The target was a MIP18 family-like domain-containing protein.

Target sequence: MAGEDELLAALRQVYDPEVGINVVDLGLIYGVAQRDDCVHVEMTLTTPGCPLHDTIGQAVQRALLRVPGVARSEVELVWDPPWTPLMITDAGKRELGWA

Starting nanobody, numbered sequentially along its chain: EVQLQASGGGFVQPGGSLRLSCAASGALSDNYVMGWFRQAPGKEREFVSAIFMIYGAGHYYADSVKGRFTISRDNSKNTVYLQMNSLRAEDTATYYCAWQPLGLRYKLKKYWGQGTQVTVSS

A model of the two together, with the target as the first chain:
């Protein structure tokens, strides 16, 4: 089983092209759960109806599969609560240069 | 390609108020961050306040100005204001407006206005 820190580090390699920072620092990851060798991620996007839904979700799935101990990954898009810019983490704001 | 015009600086006594404005023109994107930084002599530029314009608005403040400064924008969305209340001597600085388009293709580039001087002194 992979540790939560390893899973989050993998997710930080996935960028949101509409904002230009990674999905973790943008505050898009609502939950990560691991059962055996399967990882389930609950996440959202900055814009409902974004045409990049499949692309970002697939990049997240691929990033998780690169973590040792992960054989399967599932990404669930959720819309409640809706994302707002206030969910951007302190690290995300520093990365954008607005902190 | 983006031009920023900042104004509203001046001299004020401690406890006073000033309102800065910054108008953006040119090739503006729909999703952006716009806001204010300041730089006192001999110090590094520091963040003051910003509005994130992506799927709604988010208002943001450095800890040192929370409760005293308010950032807002006009209905056209191309002008932002910084209402500065309860001014202190340590707020003395050149204030710079900045605008940054959001999106990976923009590579975190910021556009800067010329500064406007704020001096808080007896």
């Amino acid at each position: 089983m992979a540790g939560e820190d390893e899973l989050l580090a993998a997710l930080r390699q996935v960028y949101d092209p509409e904002v230009g920072i990674n999905v973790v620092d943008l505050g898009l990851i609502y939950g990560v759960a691991q059962r055996d060798d399967c990882v389930h991620v609950e996440m959202t996007l900055t814009t409902p109806g974004c045409p990049l839904h499949d692309t970002i979700g697939q990049a997240v799935q691929r990033a998780l599969l690169r973590v040792p101990g992960v054989a399967r990954s599932e990404v669930e898009l959720v819309w409640d609560p809706p994302w707002t810019p206030l969910m951007i983490t302190d690290a995300g704001k520093r990365e954008l240069g607005w902190a | 390609e983006v031009q920023l015009q900042a104004s509203g600086g001046g001299f004020v006594q401690p406890g006073g108020s000033l309102r800065l404005s910054c108008a953006a023109s040119g090739a503006l994107s729909d999703n952006y961050v716009m806001g204010w930084f300041r730089q006192a002599p001999g110090k590094e530029r520091e963040f003051v306040s910003a509005i994130f314009m992506i799927y709604g608005a988010g208002h943001y403040y450095a800890d040192s100005v929370k409760g005293r400064f308010t950032i807002s924008r006009d209905n056209s969305k191309n002008t932002v204001y910084l209402q500065m209340n309860s001014l202190r001597a340590e707020d003395t600085a050149t204030y710079y407006c900045a605008w940054q388009p959001l999106g990976l293709r923009y590579k975190l580039k910021k556009y800067w206005g010329q500064g406007t001087q704020v001096t808080v002194s007896s």

All structures and outcomes described here were computed rather than measured.

The first variant carried V33Y in the binder's CDR1, where valine had rested against the target's W98. The takeaway was that predicted binding deteriorated, so the starting design was kept. The tyrosine hydrogen-bonded to target W98 and the backbone of L96, but binder F37 lost its hold on W98, F47 on A99 and F52 on I88. The larger ring probably made its contacts at its neighbours' expense.

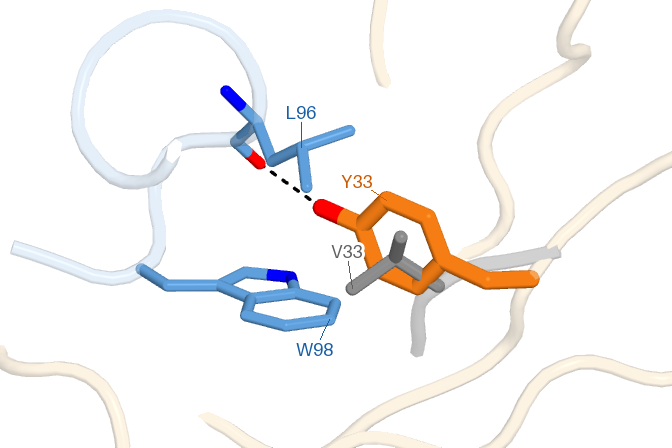
V33Y beside target L96 and W98, with the old side chain gray, the new one orange and the target's residues blue. Each close-up shows one of several predicted models, with close polar atoms joined by dashes; only those that persist from model to model count as bonds in the text.

A57V enlarged a CDR2 alanine that only grazed target P85. With this substitution, engagement was predicted to be enhanced, and the variant became the best design so far. The valine itself still hardly reached P85. Nearby, binder I54 gained contact with target V19 and P85, and L104 with Y15, although G103 lost its backbone hydrogen bond to target E18. Any benefit therefore seemed indirect.

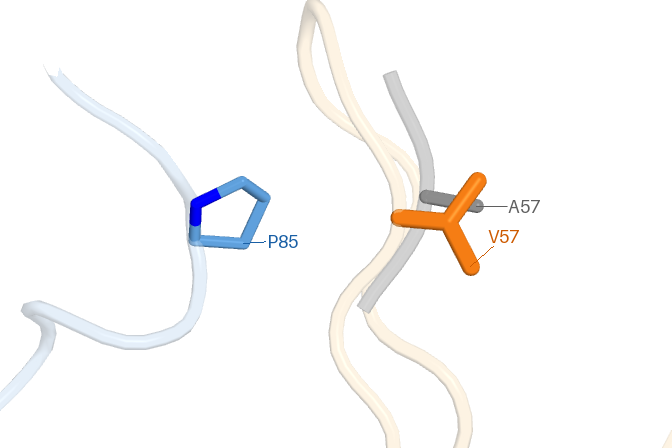
A57V beside target P85.

G103F placed an aromatic ring in CDR3, where the glycine had formed a backbone hydrogen bond with target V19. It seemed highly unfavorable to predicted binding and was dropped. The complex could not be modelled with confidence, perhaps because so close an approach of two backbones left no room for a side chain.

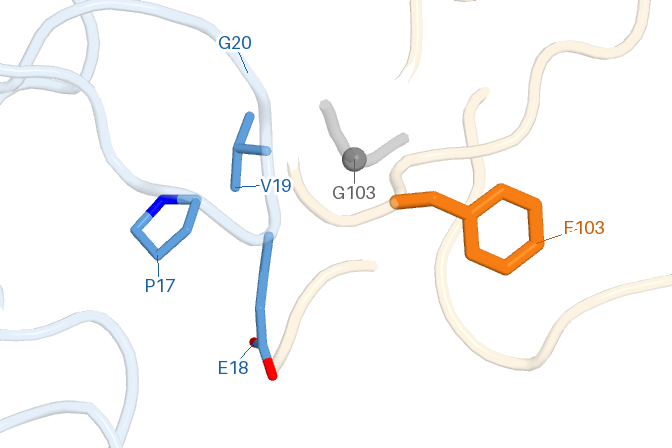
G103F with target P17, E18, V19 and G20.

Y55L replaced a CDR2 tyrosine that hydrogen-bonded to target E18 and lay against T46 and T47. Here modelled binding deteriorated, and the tyrosine stayed. Leucine retained only the contact with T47. With no hydroxyl for the carboxylate and a shorter reach, it was probably a poorer match for these polar loops.

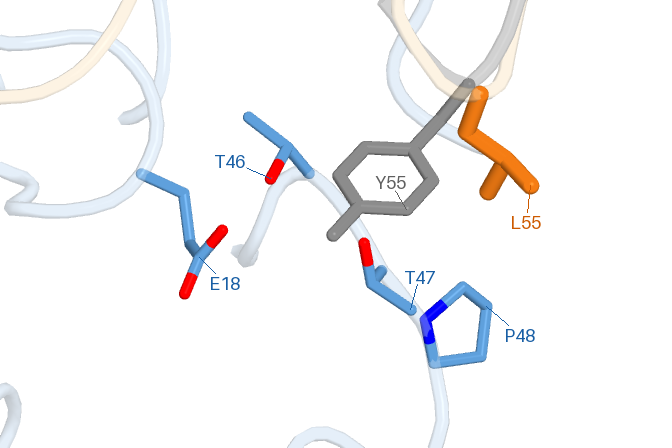
Y55L with target E18, T46, T47 and P48.

G103Y returned to the glycine whose backbone paired with target V19. Engagement was expected to be severely impaired, and the variant was set aside. As with phenylalanine, no reliable arrangement emerged, suggesting that a hydroxyl did nothing to make a ring acceptable here.

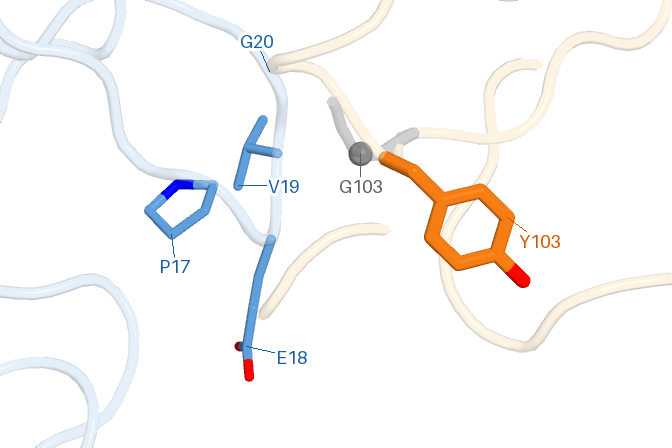
G103Y, laid onto the earlier design's pose, with target P17, E18, V19 and G20.

L104G removed a CDR3 side chain that covered target Y15, P17 and G20, at a position whose backbone also hydrogen-bonded to P17. The substitution appeared strongly unfavorable in the prediction and was not kept. The binder's placement became uncertain. Glycine could in principle have made the same backbone bond, so the likely costs were lost nonpolar surface and a floppier loop.

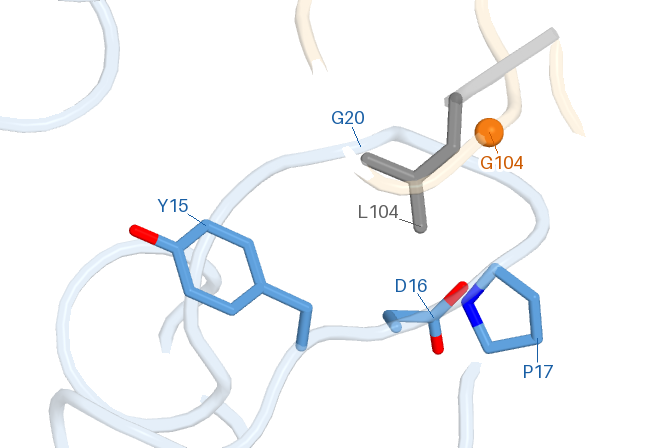
L104G with target Y15, D16, P17 and G20.

F52K put a charge into CDR2, where phenylalanine had nestled against target I88, L96 and W98. The result was a steep decline in predicted binding, and the lysine was rejected. No dependable complex was obtained. Burying an ammonium group among these nonpolar side chains would probably have cost too much in lost hydration.

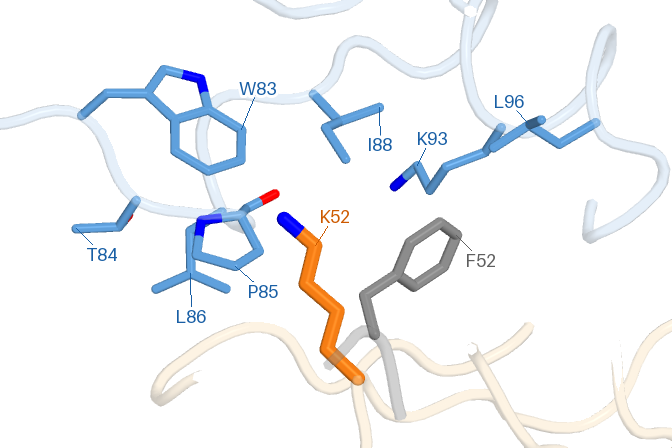
F52K, laid onto the earlier design's pose, with target residues including P85, I88, K93 and L96.

G103S added only a small polar side chain to the glycine bonded to target V19. With serine, engagement was again expected to be severely impaired, so glycine remained. The model found no convincing fit. Since a small residue fared like the rings, the position appeared to need either the absence of a side chain or a backbone conformation that glycine adopts most easily.

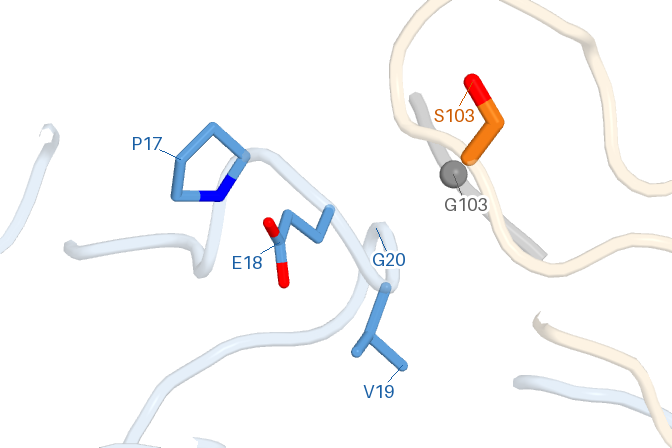
G103S with target P17, E18, V19 and G20.

F52I exchanged the ring that touched target I88, L96 and W98 for a branched aliphatic group. It proved favorable to predicted binding and joined A57V in the best design so far. Isoleucine leaned on target P85 instead, and binder G103 regained its backbone bond to E18, while I54 lost P85 and L104 lost Y15. These trades did not clearly explain the gain, but the contrast with lysine suggested that the site needed nonpolar character more than aromaticity.

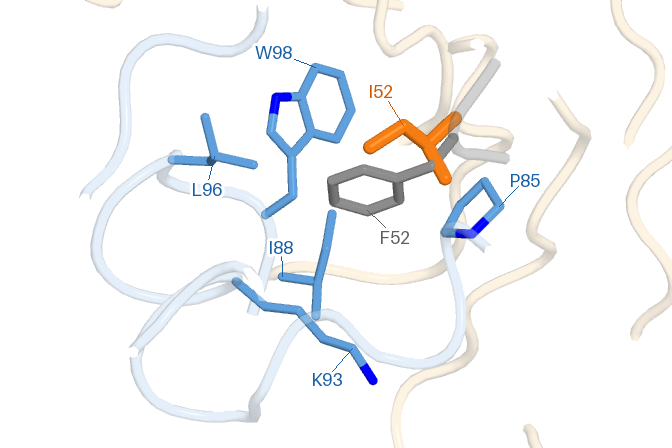
F52I with target P85, I88, K93, L96 and W98.

D30S+L104R altered a CDR1 aspartate with no persistent target contact and the leucine that lay on target P17 and G20. For this pair, modelled binding deteriorated sharply, and neither substitution was kept. The serine also stayed clear of the target. Arginine preserved the backbone bond to P17 and touched Y15, but no longer packed against P17 or G20. That loss was the likelier cause, although the substitutions were not tested separately.

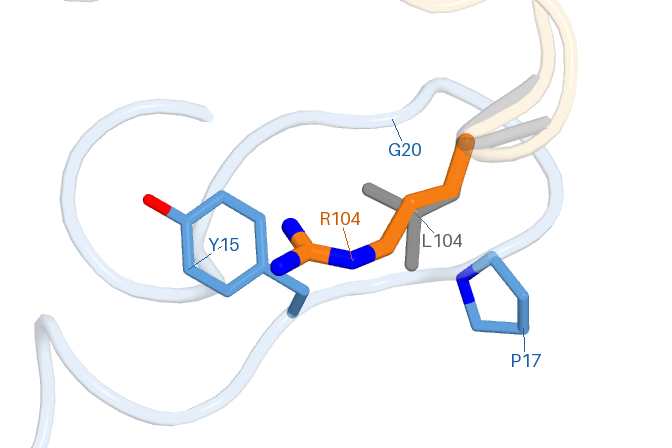
L104R with target Y15, P17 and G20.

G58L+A98L enlarged a CDR2 glycine that brushed target P85 and L86, and a CDR3 alanine that sat against target W98. With both leucines, engagement was predicted to be greatly impaired, and the pair was discarded. The binder could not be placed reliably. Crowding at either site was plausible, but the blame could not be assigned.

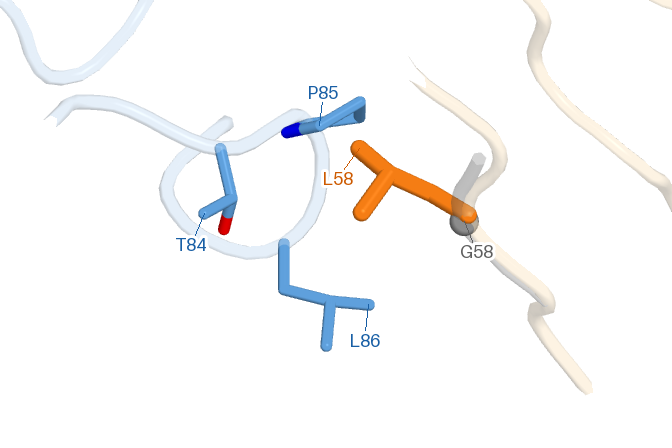
G58L, laid onto the earlier design's pose, with target T84, P85 and L86.

L102N changed a CDR3 leucine that bridged target V19 and L96. It seemed very unfavorable to computed binding, so leucine was retained. No trustworthy pose resulted. Asparagine is similar in size, which pointed to its polar amide as a poor partner for these aliphatic side chains.

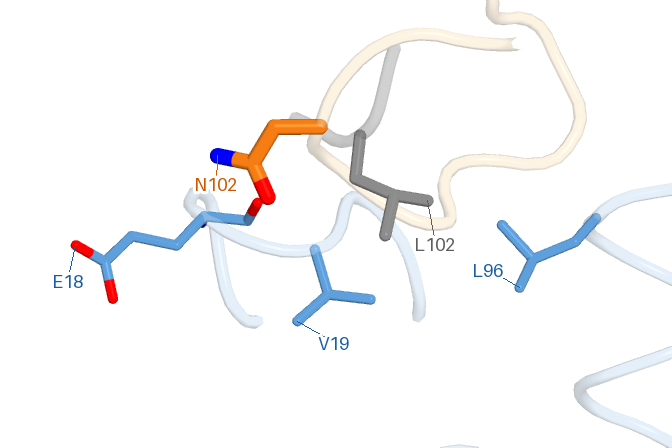
L102N, laid onto the earlier design's pose, with target E18, V19 and L96.

L102H+G103V altered the same leucine, between target V19 and L96, along with the glycine now backbone-bonded to E18 and V19. The takeaway was a large fall in predicted binding, and the variant went no further. Its complex was too uncertain to interpret. Histidine added polarity and valine added bulk where each had fared badly before, so either might have sufficed.

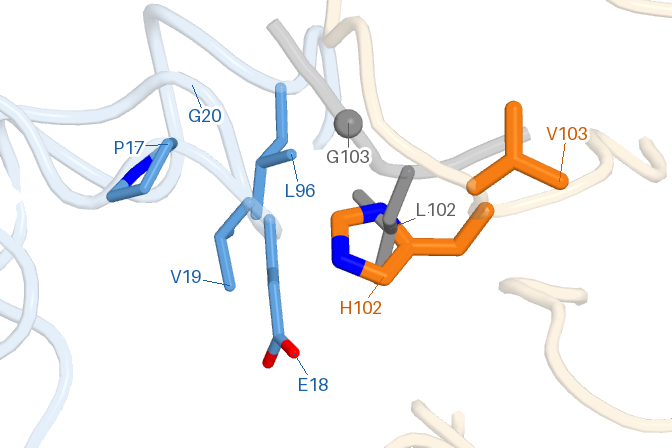
L102H+G103V with target P17, E18, V19, G20 and L96.

G58A+L108R combined substitutions at the glycine skimming target P85 and L86 and at a CDR3 leucine touching target L96. With this pair, engagement was expected to be enhanced, and both entered the best design so far. The alanine settled against P85 and L86. The arginine kept the L96 contact, formed a salt bridge with target E95 and hydrogen-bonded to the backbone of G20. Elsewhere, binder L104 regained Y15, while Y60 lost a hydrogen bond to the P85 backbone. A methyl filling a small gap and a long cation reaching an acid were both plausible contributors, and neither was tested alone.

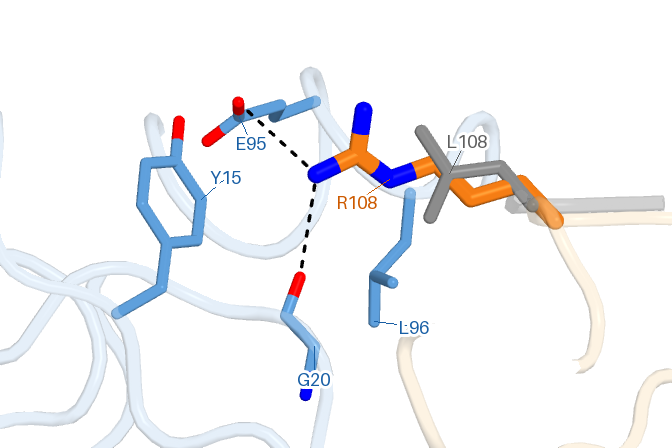
L108R with target Y15, G20, E95 and L96.

G35M lengthened a CDR1 residue that had made only glancing contact with target W98. It appeared strongly unfavorable to predicted binding and was not adopted. The binder took up a different pose, with the methionine just grazing target L86. The side chain may have claimed space that W98 needed.

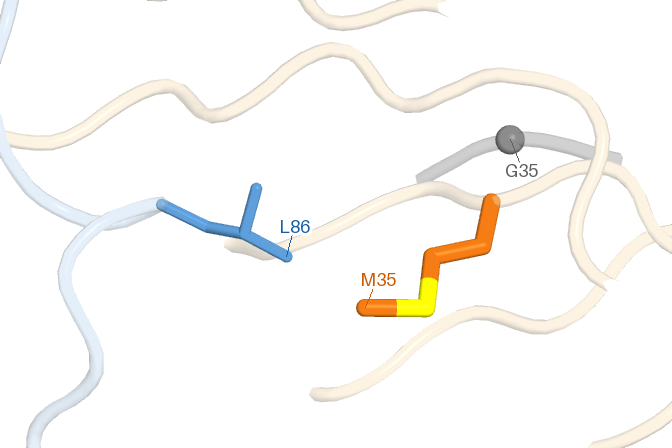
G35M beside target L86, with the old binder laid onto the new pose.

Q100K+G103L replaced a CDR3 glutamine that packed against target W98 and hydrogen-bonded to it and to the L96 backbone, together with the glycine paired with E18 and V19. Here modelled binding deteriorated greatly, and both were dropped. No credible complex was found. Lysine cannot accept hydrogen bonds as glutamine's amide can, but losing G103 had already been enough to produce such a result, leaving the lysine's effect unknown.

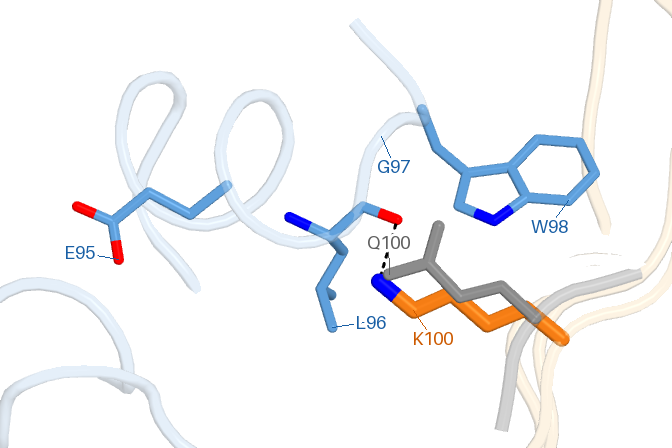
Q100K with target E95, L96, G97 and W98.

L104S shortened the leucine that covered target Y15, P17 and G20 and was backbone-bonded to P17. With serine, engagement was predicted to be severely impaired, so leucine stayed. Only packing on P17 survived. Binder I52 picked up target P85, but I54 lost V19, L102 lost L96, and Q100 lost its bond to the L96 backbone. Taken with the glycine and arginine variants, this suggested that leucine's nonpolar bulk helped seat the whole loop.

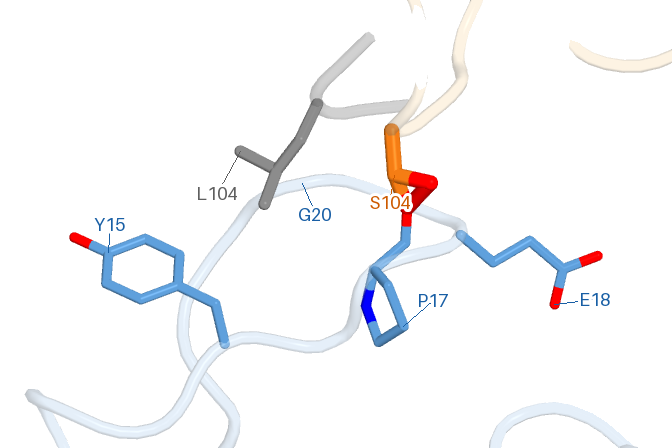
L104S with target Y15, P17, E18 and G20.

The best design overall carried F52I+A57V+G58A+L108R. It had a confidently modelled interface and was predicted to bind far better than the starting nanobody.

Final sequence: EVQLQASGGGFVQPGGSLRLSCAASGALSDNYVMGWFRQAPGKEREFVSAIIMIYGVAHYYADSVKGRFTISRDNSKNTVYLQMNSLRAEDTATYYCAWQPLGLRYKRKKYWGQGTQVTVSS

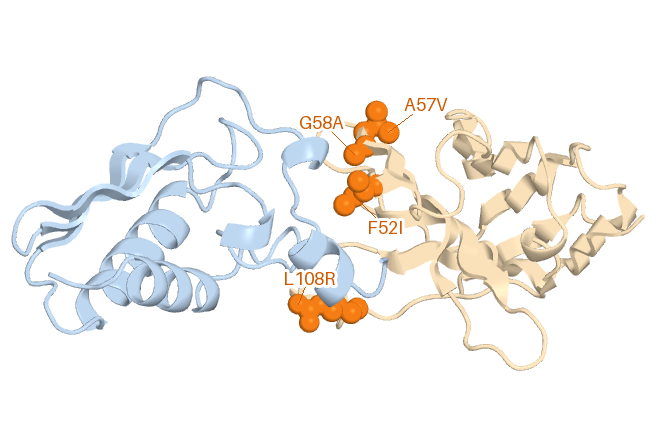
The whole final complex, with the target pale blue, the binder pale orange and the side chains that differ from the start as orange spheres.

The predictions favored a binder that enclosed the target's W98 without crowding it. Binder V33, F37, F47, A50, Y60, A98, Q100 and K110 surrounded this tryptophan, with Q100 and K110 also bonding to the adjacent target backbone. Larger residues at binder positions 33 and 35 were disfavored.

Along the target's Y15 to G20 loop, the models favored close backbone pairing, with glycine at binder position 103 flanked by leucines at 102 and 104. Any side chain tried at 103, polarity at 102, and small or charged residues at 104 accompanied large predicted losses. Tyrosine was preferred to leucine at binder position 55, where it reached target E18, T46 and T47.

Near target P85, L86 and I88, the predictions favored modest nonpolar side chains: isoleucine at binder position 52, where lysine was best avoided, and valine at 57. Alanine at 58 was favored as a pair with arginine at 108, whose charge complemented target E95.